Q: The target is a DNA-packaging protein from Bacillaceae, possibly just one domain of it: MAKLDHVKTLLEKDILDTTEDVLLNLYIQRATDFVTDYCNLIEIPISLNSVIEEMAVFSYLSKGVENITSEGKGSLNESYITEYPSNIMNRLDRHRRIRVV

The starting minibinder is: NSAAEKRRRLFRRALREALRALAKMRAKRESGDYEDDEELRALTRAFLRALARMKKILDKGASDEARREFKRLIRLANEVFSAQ

Co-folded model of the target and the binder:
């Protein structure tokens, strides 16, 4: 199954429902780009497909929930907390490559 | 009405399931018993499915209170994870 179909399955969305395909593919592409840059990869290994799918789902579910100024909180950490859960970031850290230039 | 009551009940059930998944993730971190990525992946996916159910209910019509509860859950998830 393509990543888009897996994302729809996680969202409990009918895979034949194409009304949000452009949006969901955008989130998948953003997650793919982030993983590539963060892990210094030339090619995404198959083992990271599930992480990319989970990142895309989390971004989709968080859309419109961000609070740029936070609700009475004075901490910069709130804006960083809503990007990706740390358990996802821990998995990415295991695949990270040190770029040699 | 009874449809709105059903939506509120389903929302609270999904919230409890999301919190249960977070509690299991936290307990495994505190015990140091993170033996493989498959268990962490399963808990993460259970959490995301619960969030997806809550989002669908919010999209059908949501009080400001329900939206604030959803935001608090996302913040709690990040706090639990960042306590590593």
């Amino acid at each position: 199954m393509a990543k888009l179909d897996h994302v729809k399955t996680l969202l409990e969305k009918d895979i034949l429902d194409t009304t949000e395909d452009v949006l969901l593919n955008l989130y998948i592409q953003r997650a793919t780009d982030f993983v590539t840059d963060y892990c210094n990869l030339i090619e995404i290994p198959i083992s990271l497909n599930s992480v990319i799918e989970e990142m895309a789902v989390f971004s989709y579910l968080s859309k419109g929930v961000e609070n740029i100024t936070s609700e009475g909180k004075g901490s910069l950490n709130e804006s960083y907390i809503t990007e990706y859960p740390s358990n996802i970031m821990n998995r990415l850290d295991r695949h990270r490559r040190i770029r040699v230039v | 009405n009874s449809a709105a009551e059903k939506r509120r009940r389903l929302f609270r059930r999904a919230l409890r399931e999301a919190l249960r998944a977070l509690a299991k993730m936290r307990a495994k971190r505190e015990s140091g018993d993170y033996e493989d990525d498959e268990e962490l992946r399963a808990l993460t996916r259970a959490f995301l499915r619960a969030l997806a159910r809550m989002k669908k209910i919010l999209d059908k019509g949501a009080s400001d209170e329900a939206r604030r509860e959803f935001k608090r859950l996302i913040r709690l998830a990040n706090e639990v994870f960042s306590a590593q």

A: The structures and binding changes discussed here all come from computation, and none has been observed experimentally.

Q: The first variant is A18G+F70Y. The binder's Ala18, in helix 1, has no lasting target contact, and its Phe70, in helix 3, rests against target Val65. Do you expect affinity to go up or down?

A: Up, in the prediction, so this becomes the parent. Gly18 stays out of contact, while Tyr70 hydrogen-bonds to the backbone of target Leu61. The added hydroxyl is the likelier cause, though neither edit is tried alone.

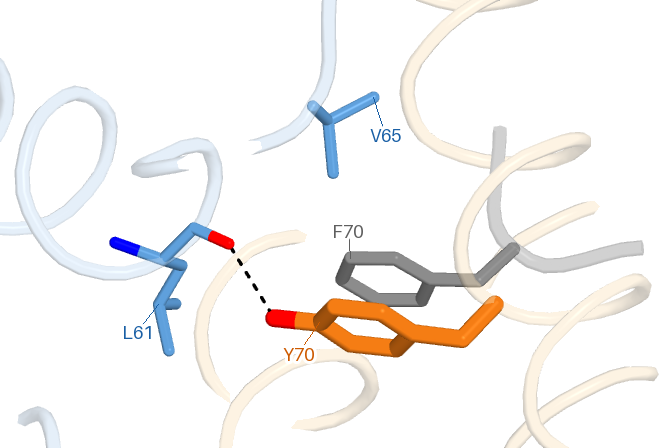
F70Y beside target Leu61 and Val65, with the old side chain gray, the new one orange and target residues blue. Dashes in these pictures mark polar contacts in a single prediction; the text goes by what most predictions agree on, which may be fewer bonds.

Q: In binder helix 2, Arg41 forms a salt bridge with target Glu54 and lies against the like-charged Arg91, while Leu48 nestles among target Glu54, Val57 and Phe58. Does R41D+L48V reduce predicted affinity?

A: Yes, sharply, and no reliable binding arrangement emerges. Losing the salt bridge or shortening the leucine could each be responsible.

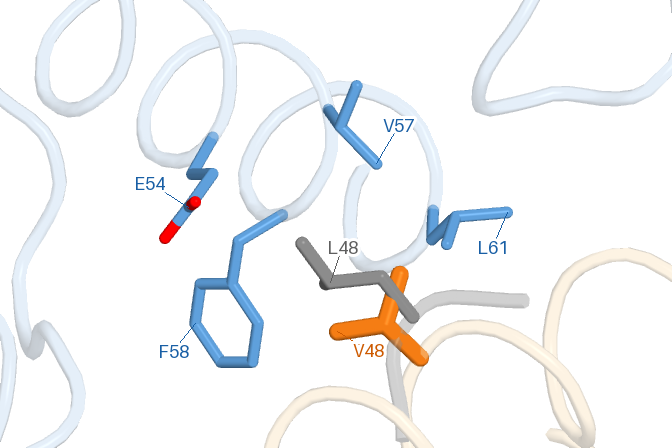
L48V with target Glu54, Val57, Phe58 and Leu61.

Q: Phe81, in a binder loop, leans on target Pro85 and Ser86. Which direction does modelled binding move with F81D?

A: Strongly upward, making this the new parent. Asp81 holds no lasting contact, but binder Met25 now meets target Asn87, and binder Asn78 meets target Phe58. Removing the bulky ring may let these surfaces settle together.

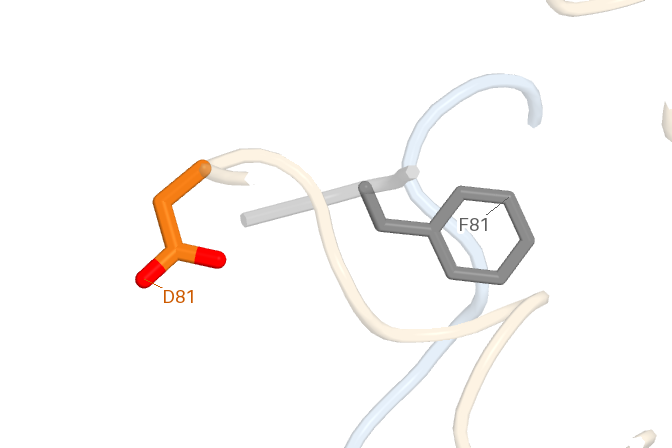
F81D, with the old binder laid onto the new pose and no target residue near enough to draw.

Q: Does L48A, which trims the binder leucine lying against target Glu54, Val57 and Phe58, impair predicted binding?

A: Yes, severely, leaving no trustworthy picture of the complex. This edit stands alone, so Leu48 itself matters, probably because a methyl group cannot cover the hydrophobic patch at target Val57 and Phe58.

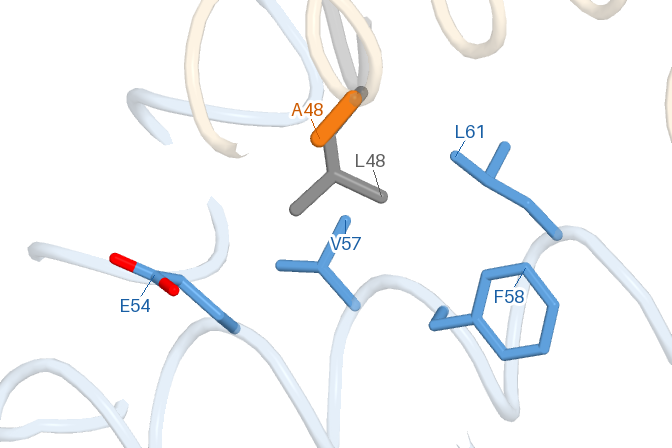
L48A laid onto the earlier pose, with target Glu54, Val57, Phe58 and Leu61.

Q: In binder helix 2, Arg41 touches target Ser50 and Arg91, Arg45 touches target Leu10 and pairs with Glu54, and Ala52 sits against target Leu11 and Leu61. Can I order R41D+R45P+A52R without expecting to lose binding?

A: No, predicted binding drops steeply, and the binder shifts. Asp41 gains salt bridges with target Arg91 and Arg94, and Arg52 with target Glu12, but Pro45 only grazes target Glu54. Proline disrupts helices and may outweigh the new charge pairs, though the edits cannot be separated.

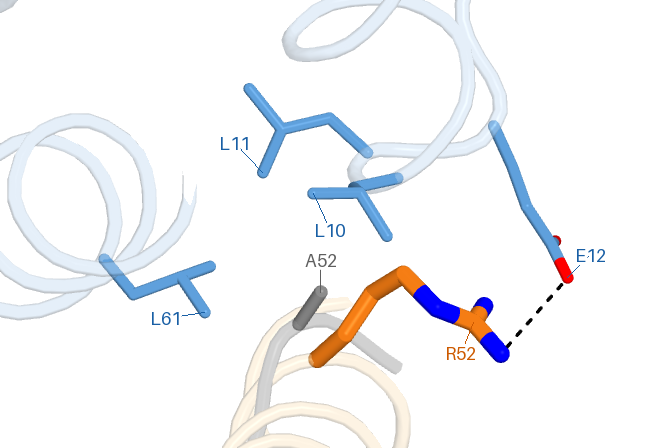
A52R with target Leu10, Leu11, Glu12 and Leu61.

Q: Would you expect A52V, at that same binder alanine beside target Leu11 and Leu61, to push affinity up or down?

A: Neither, the prediction suggests, so the parent stays. Val52 keeps both leucine contacts and reaches target Glu12. Binder Lys56 trades its hydrogen bond to the target Leu11 backbone for a salt bridge with Glu12. There seems to be room for a larger hydrophobic group.

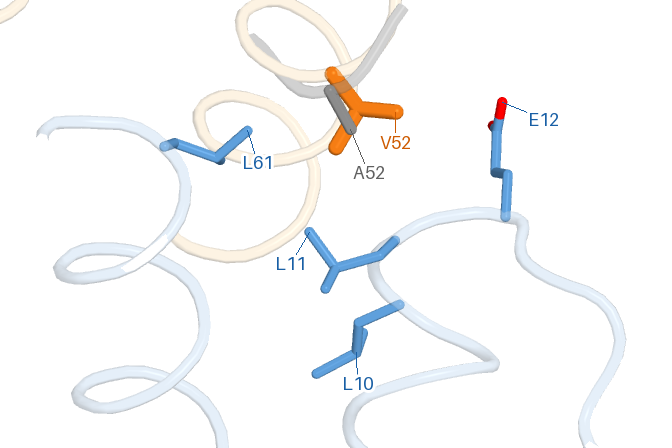
A52V with target Leu10, Leu11, Glu12 and Leu61.

Q: Tyr34, in a binder loop, lies against target Arg94. Does Y34F lower the computed affinity?

A: No, it is about level, and the parent is unchanged. Phe34 makes the same contact, suggesting that the hydroxyl adds little to the ring.

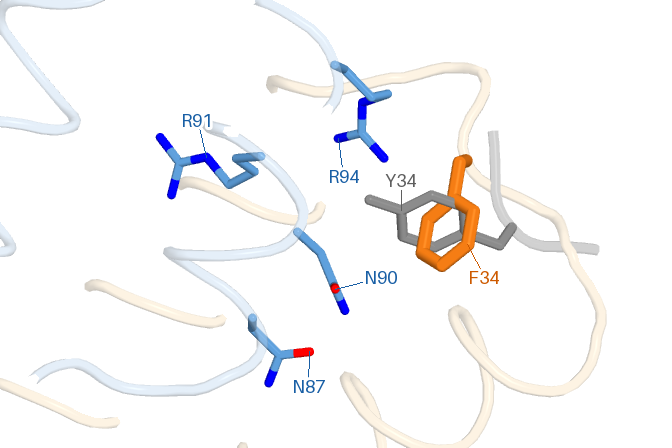
Y34F with target Asn87, Asn90, Arg91 and Arg94.

Q: Binder Tyr70 hydrogen-bonds to the backbone of target Leu61. Which way does predicted binding go with Y70E?

A: Far downward. Glu70 finds no stable partner, and binder Lys56 loses its bond to the target Leu11 backbone. Glutamate lacks both the ring and the hydrogen-bond donor, and its charge probably suits this hydrophobic area poorly.

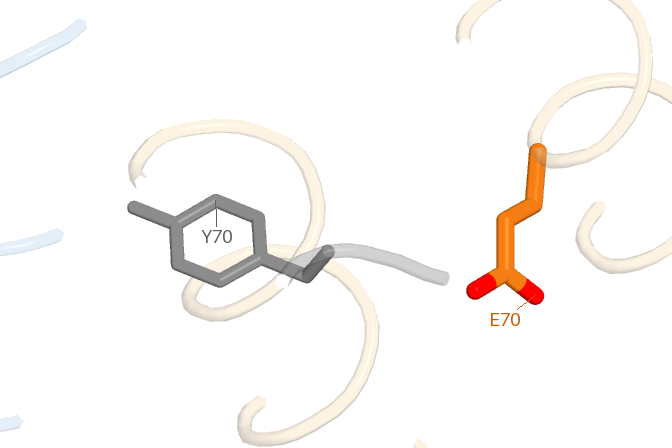
Y70E, with the old binder laid onto the new pose and no target residue within drawing range.

Q: The backbone of binder loop residue Glu35 hydrogen-bonds to target Arg94, binder Arg53 in helix 2 pairs with target Glu12, and binder Ala77 in helix 3 skims target Phe58, Pro85 and Ser86. Does E35R+R53K+A77L impair modelled binding?

A: Yes, it is impaired. Leu77 settles against target Phe58 and Pro85, but Arg35 loses contact, and Lys53 touches target Glu12 without a salt bridge. The lost polar links may outweigh the added packing.

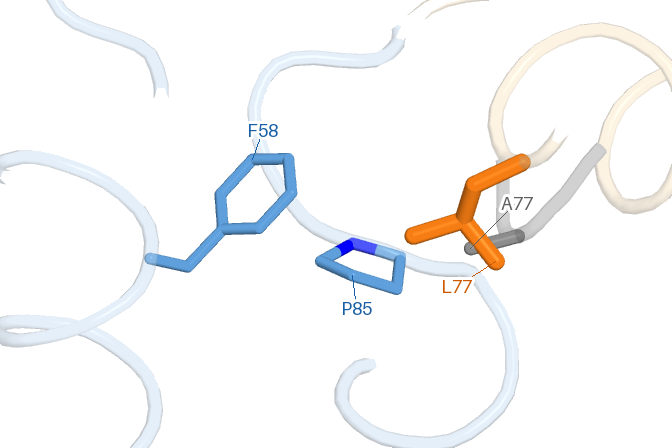
A77L with target Phe58 and Pro85.

Q: On the binder, loop residue Asp37 pairs with target Arg94, Lys55 in helix 2 lies along target Tyr60 and Leu61, and Lys71 in helix 3 touches target Val65. Is D37Q+K55W+K71N a safe order for keeping binding?

A: No, a large drop is predicted, with the binder docked differently. Gln37 and Asn71 lose contact, and Trp55 sits against target Phe58 and Pro85. Its bulk might force the move, but any of these edits could contribute.

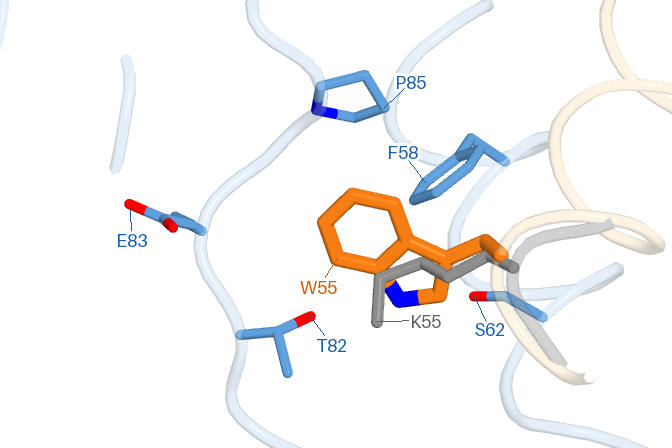
K55W, with the old binder laid onto the new pose, near target Phe58, Ser62, Thr82, Glu83 and Pro85.

Q: Binder Arg45 touches target Leu10 and pairs with Glu54, and binder Tyr70 bonds to the target Leu61 backbone. What is your view of R45A+Y70R: affinity up or down?

A: Far down in the prediction, with no dependable placement of the binder. Alanine cannot keep the salt bridge and arginine lacks the aromatic ring, so either loss may be to blame.

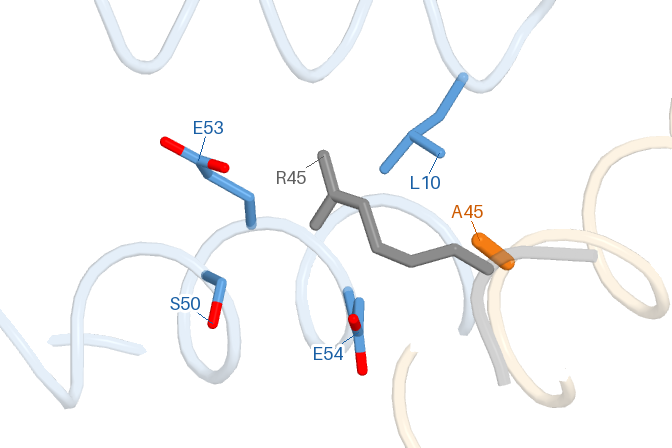
R45A with target Leu10, Ser50, Glu53 and Glu54.

Q: Met25, in binder helix 1, rests against target Asn87. Does M25L reduce predicted affinity?

A: No, it stays much the same, and so does the parent. Leu25 keeps the contact, which apparently needs only a similarly sized nonpolar side chain.

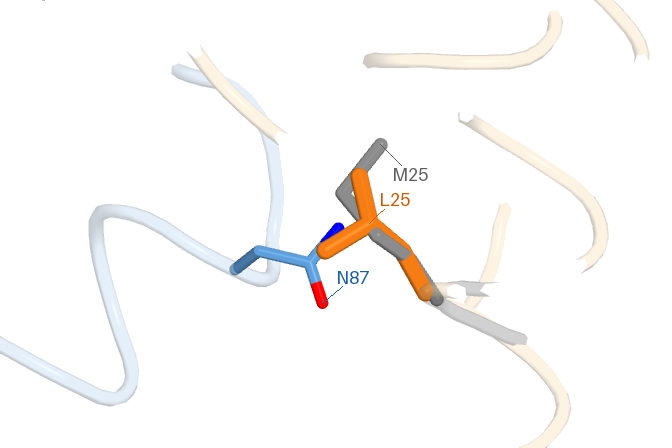
M25L with target Asn87.

Q: Phe47 in binder helix 2 brushes target Phe58, and Val80 in a binder loop brushes target Ser86. Where does computed binding move with F47L+V80A?

A: Essentially nowhere, so the edits are not kept. Both new residues are out of contact, and those faint touches probably contribute little.

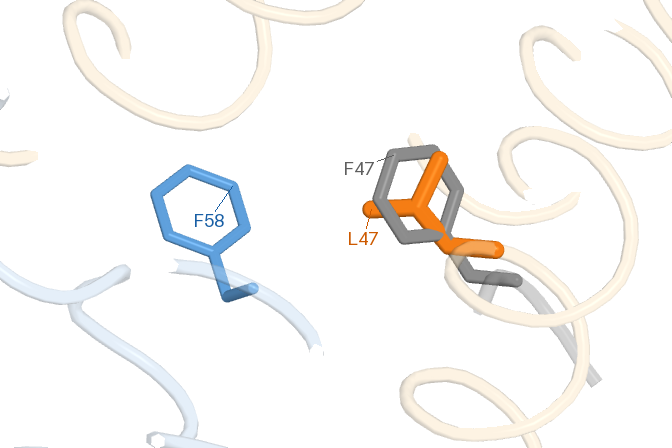
F47L with target Phe58.

Q: Binder Arg29, in helix 1, hydrogen-bonds to target Ser86. Binder Lys56, in helix 2, bonds to the backbone of target Leu11 and Glu12, and binder Ala77 skims target Phe58, Pro85 and Ser86. Does R29K+K56R+A77D harm predicted binding?

A: Yes, it weakens. Arg56 keeps the backbone bonds, but Lys29 only grazes target Ser86, and Asp77 lies against target Pro85. The lost hydrogen bond or crowding at binder position 77 could explain it.

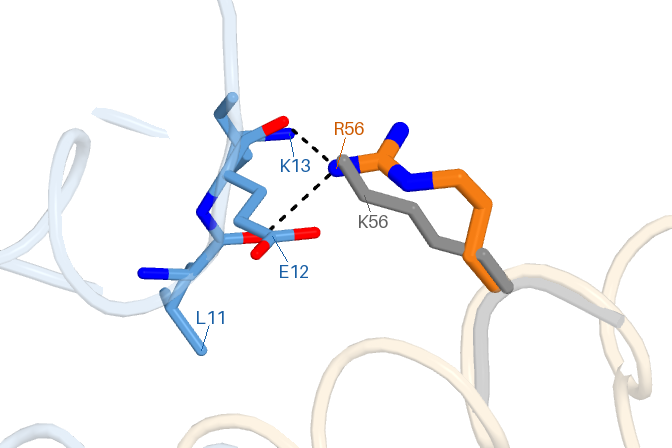
K56R with target Leu11, Glu12 and Lys13.

Q: In binder helix 2, Leu40 just reaches target Arg91, and Leu48 sits among target Glu54, Val57 and Phe58. Could I order L40I+L48M and expect binding to hold?

A: No, it is predicted to fall. Ile40 stays marginal, and Met48 keeps target Val57 and Phe58 but loses Glu54. Neighboring helix 2 contacts loosen too. Leucine's branched shape may fit position 48 better, although L40I clouds the comparison.

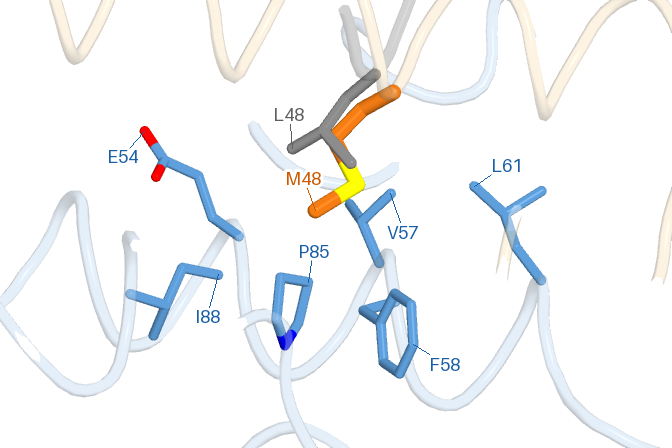
L48M with target Glu54, Val57, Phe58, Leu61, Pro85 and Ile88.

Q: Binder Asp37 pairs with target Arg94, and Leu51 in binder helix 2 presses against target Phe58 and Leu61. Do you think D37E+L51K raises or lowers affinity?

A: It lowers predicted affinity greatly, and the binder's position becomes uncertain. D37E preserves the charge, so my suspicion falls on Lys51, which would bring a charge into a hydrophobic patch. That remains an inference.

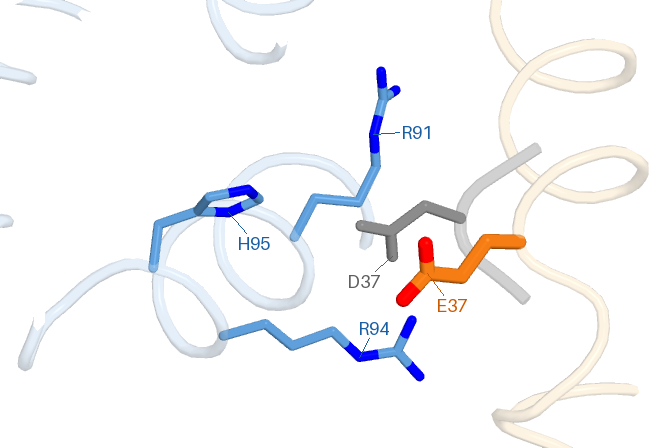
D37E laid onto the earlier pose, with target Arg91, Arg94 and His95.

Q: Binder Asp37 and Arg53 form salt bridges with target Arg94 and Glu12 respectively, and binder Lys71 touches target Val65. Does D37Y+R53N+K71H reduce modelled affinity?

A: Yes, drastically, with no convincing complex to inspect. Neither salt bridge can survive these edits, which plausibly explains the loss without singling out one position.

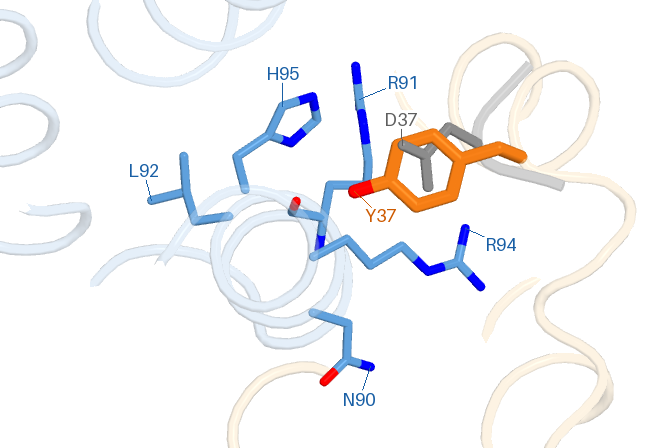
D37Y laid onto the earlier pose, with target Asn90, Arg91, Leu92, Arg94 and His95.

Q: In binder helix 2, Leu40 grazes target Arg91, Leu51 contacts target Phe58 and Leu61, and Ala52 contacts target Leu11 and Leu61. Which direction does predicted binding take with L40Q+L51M+A52L?

A: Upward, and this becomes the parent. Gln40 brushes target Asn87, Met51 keeps the leucine's partners, and Leu52 adds target Glu12. Binder Asp37 loses its salt bridge, but binder Glu35 and Asp36 now pair with target Arg94 and Arg91 respectively. Fuller hydrophobic packing or the rearranged loop may help, though no single edit can take the credit.

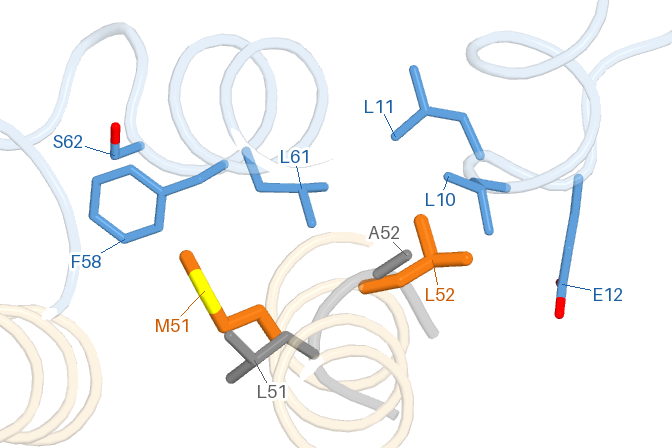
A52L and L51M with target Leu10, Leu11, Glu12, Phe58, Leu61 and Ser62.

Q: Which design is best overall?

A: That last variant, which carries A18G+L40Q+L51M+A52L+F70Y+F81D. It is predicted to bind far better than the start, with a confidently modelled interface. Its sequence is: NSAAEKRRRLFRRALREGLRALAKMRAKRESGDYEDDEEQRALTRAFLRAMLRMKKILDKGASDEARREYKRLIRLANEVDSAQ

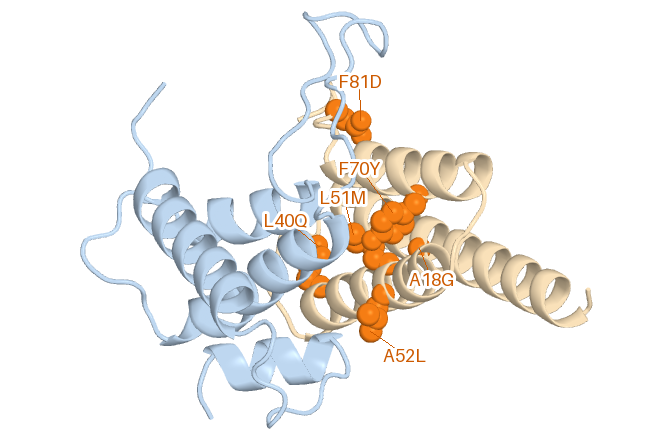
The final complex, with the target pale blue, the binder pale orange and side chains that differ from the start as orange spheres.

Q: What does this target want from a binder?

A: The predictions favor nonpolar side chains from binder helix 2 over target Leu11, Val57, Phe58 and Leu61: leucine at 48, leucine or methionine at 51, and alanine, valine or leucine at 52. They also favor tyrosine at binder position 70, bonding to the target Leu61 backbone, and aspartate over phenylalanine at 81.

Around that core, the favored designs match charges, though the evidence comes from combined edits. Binder Arg45 faces target Glu54, binder Arg53 and Lys56 face target Glu12, and the acidic binder loop at 35 to 37 faces target Arg91 and Arg94. Binder positions 25, 34, 47 and 80 tolerate the conservative edits tried.

The predictions argue most clearly against shrinking binder Leu48 or putting glutamate at 70. Less certainly, they disfavor a charge at 51, proline at 45, tryptophan at 55, larger residues at 77, and stripping away the flanking salt bridges.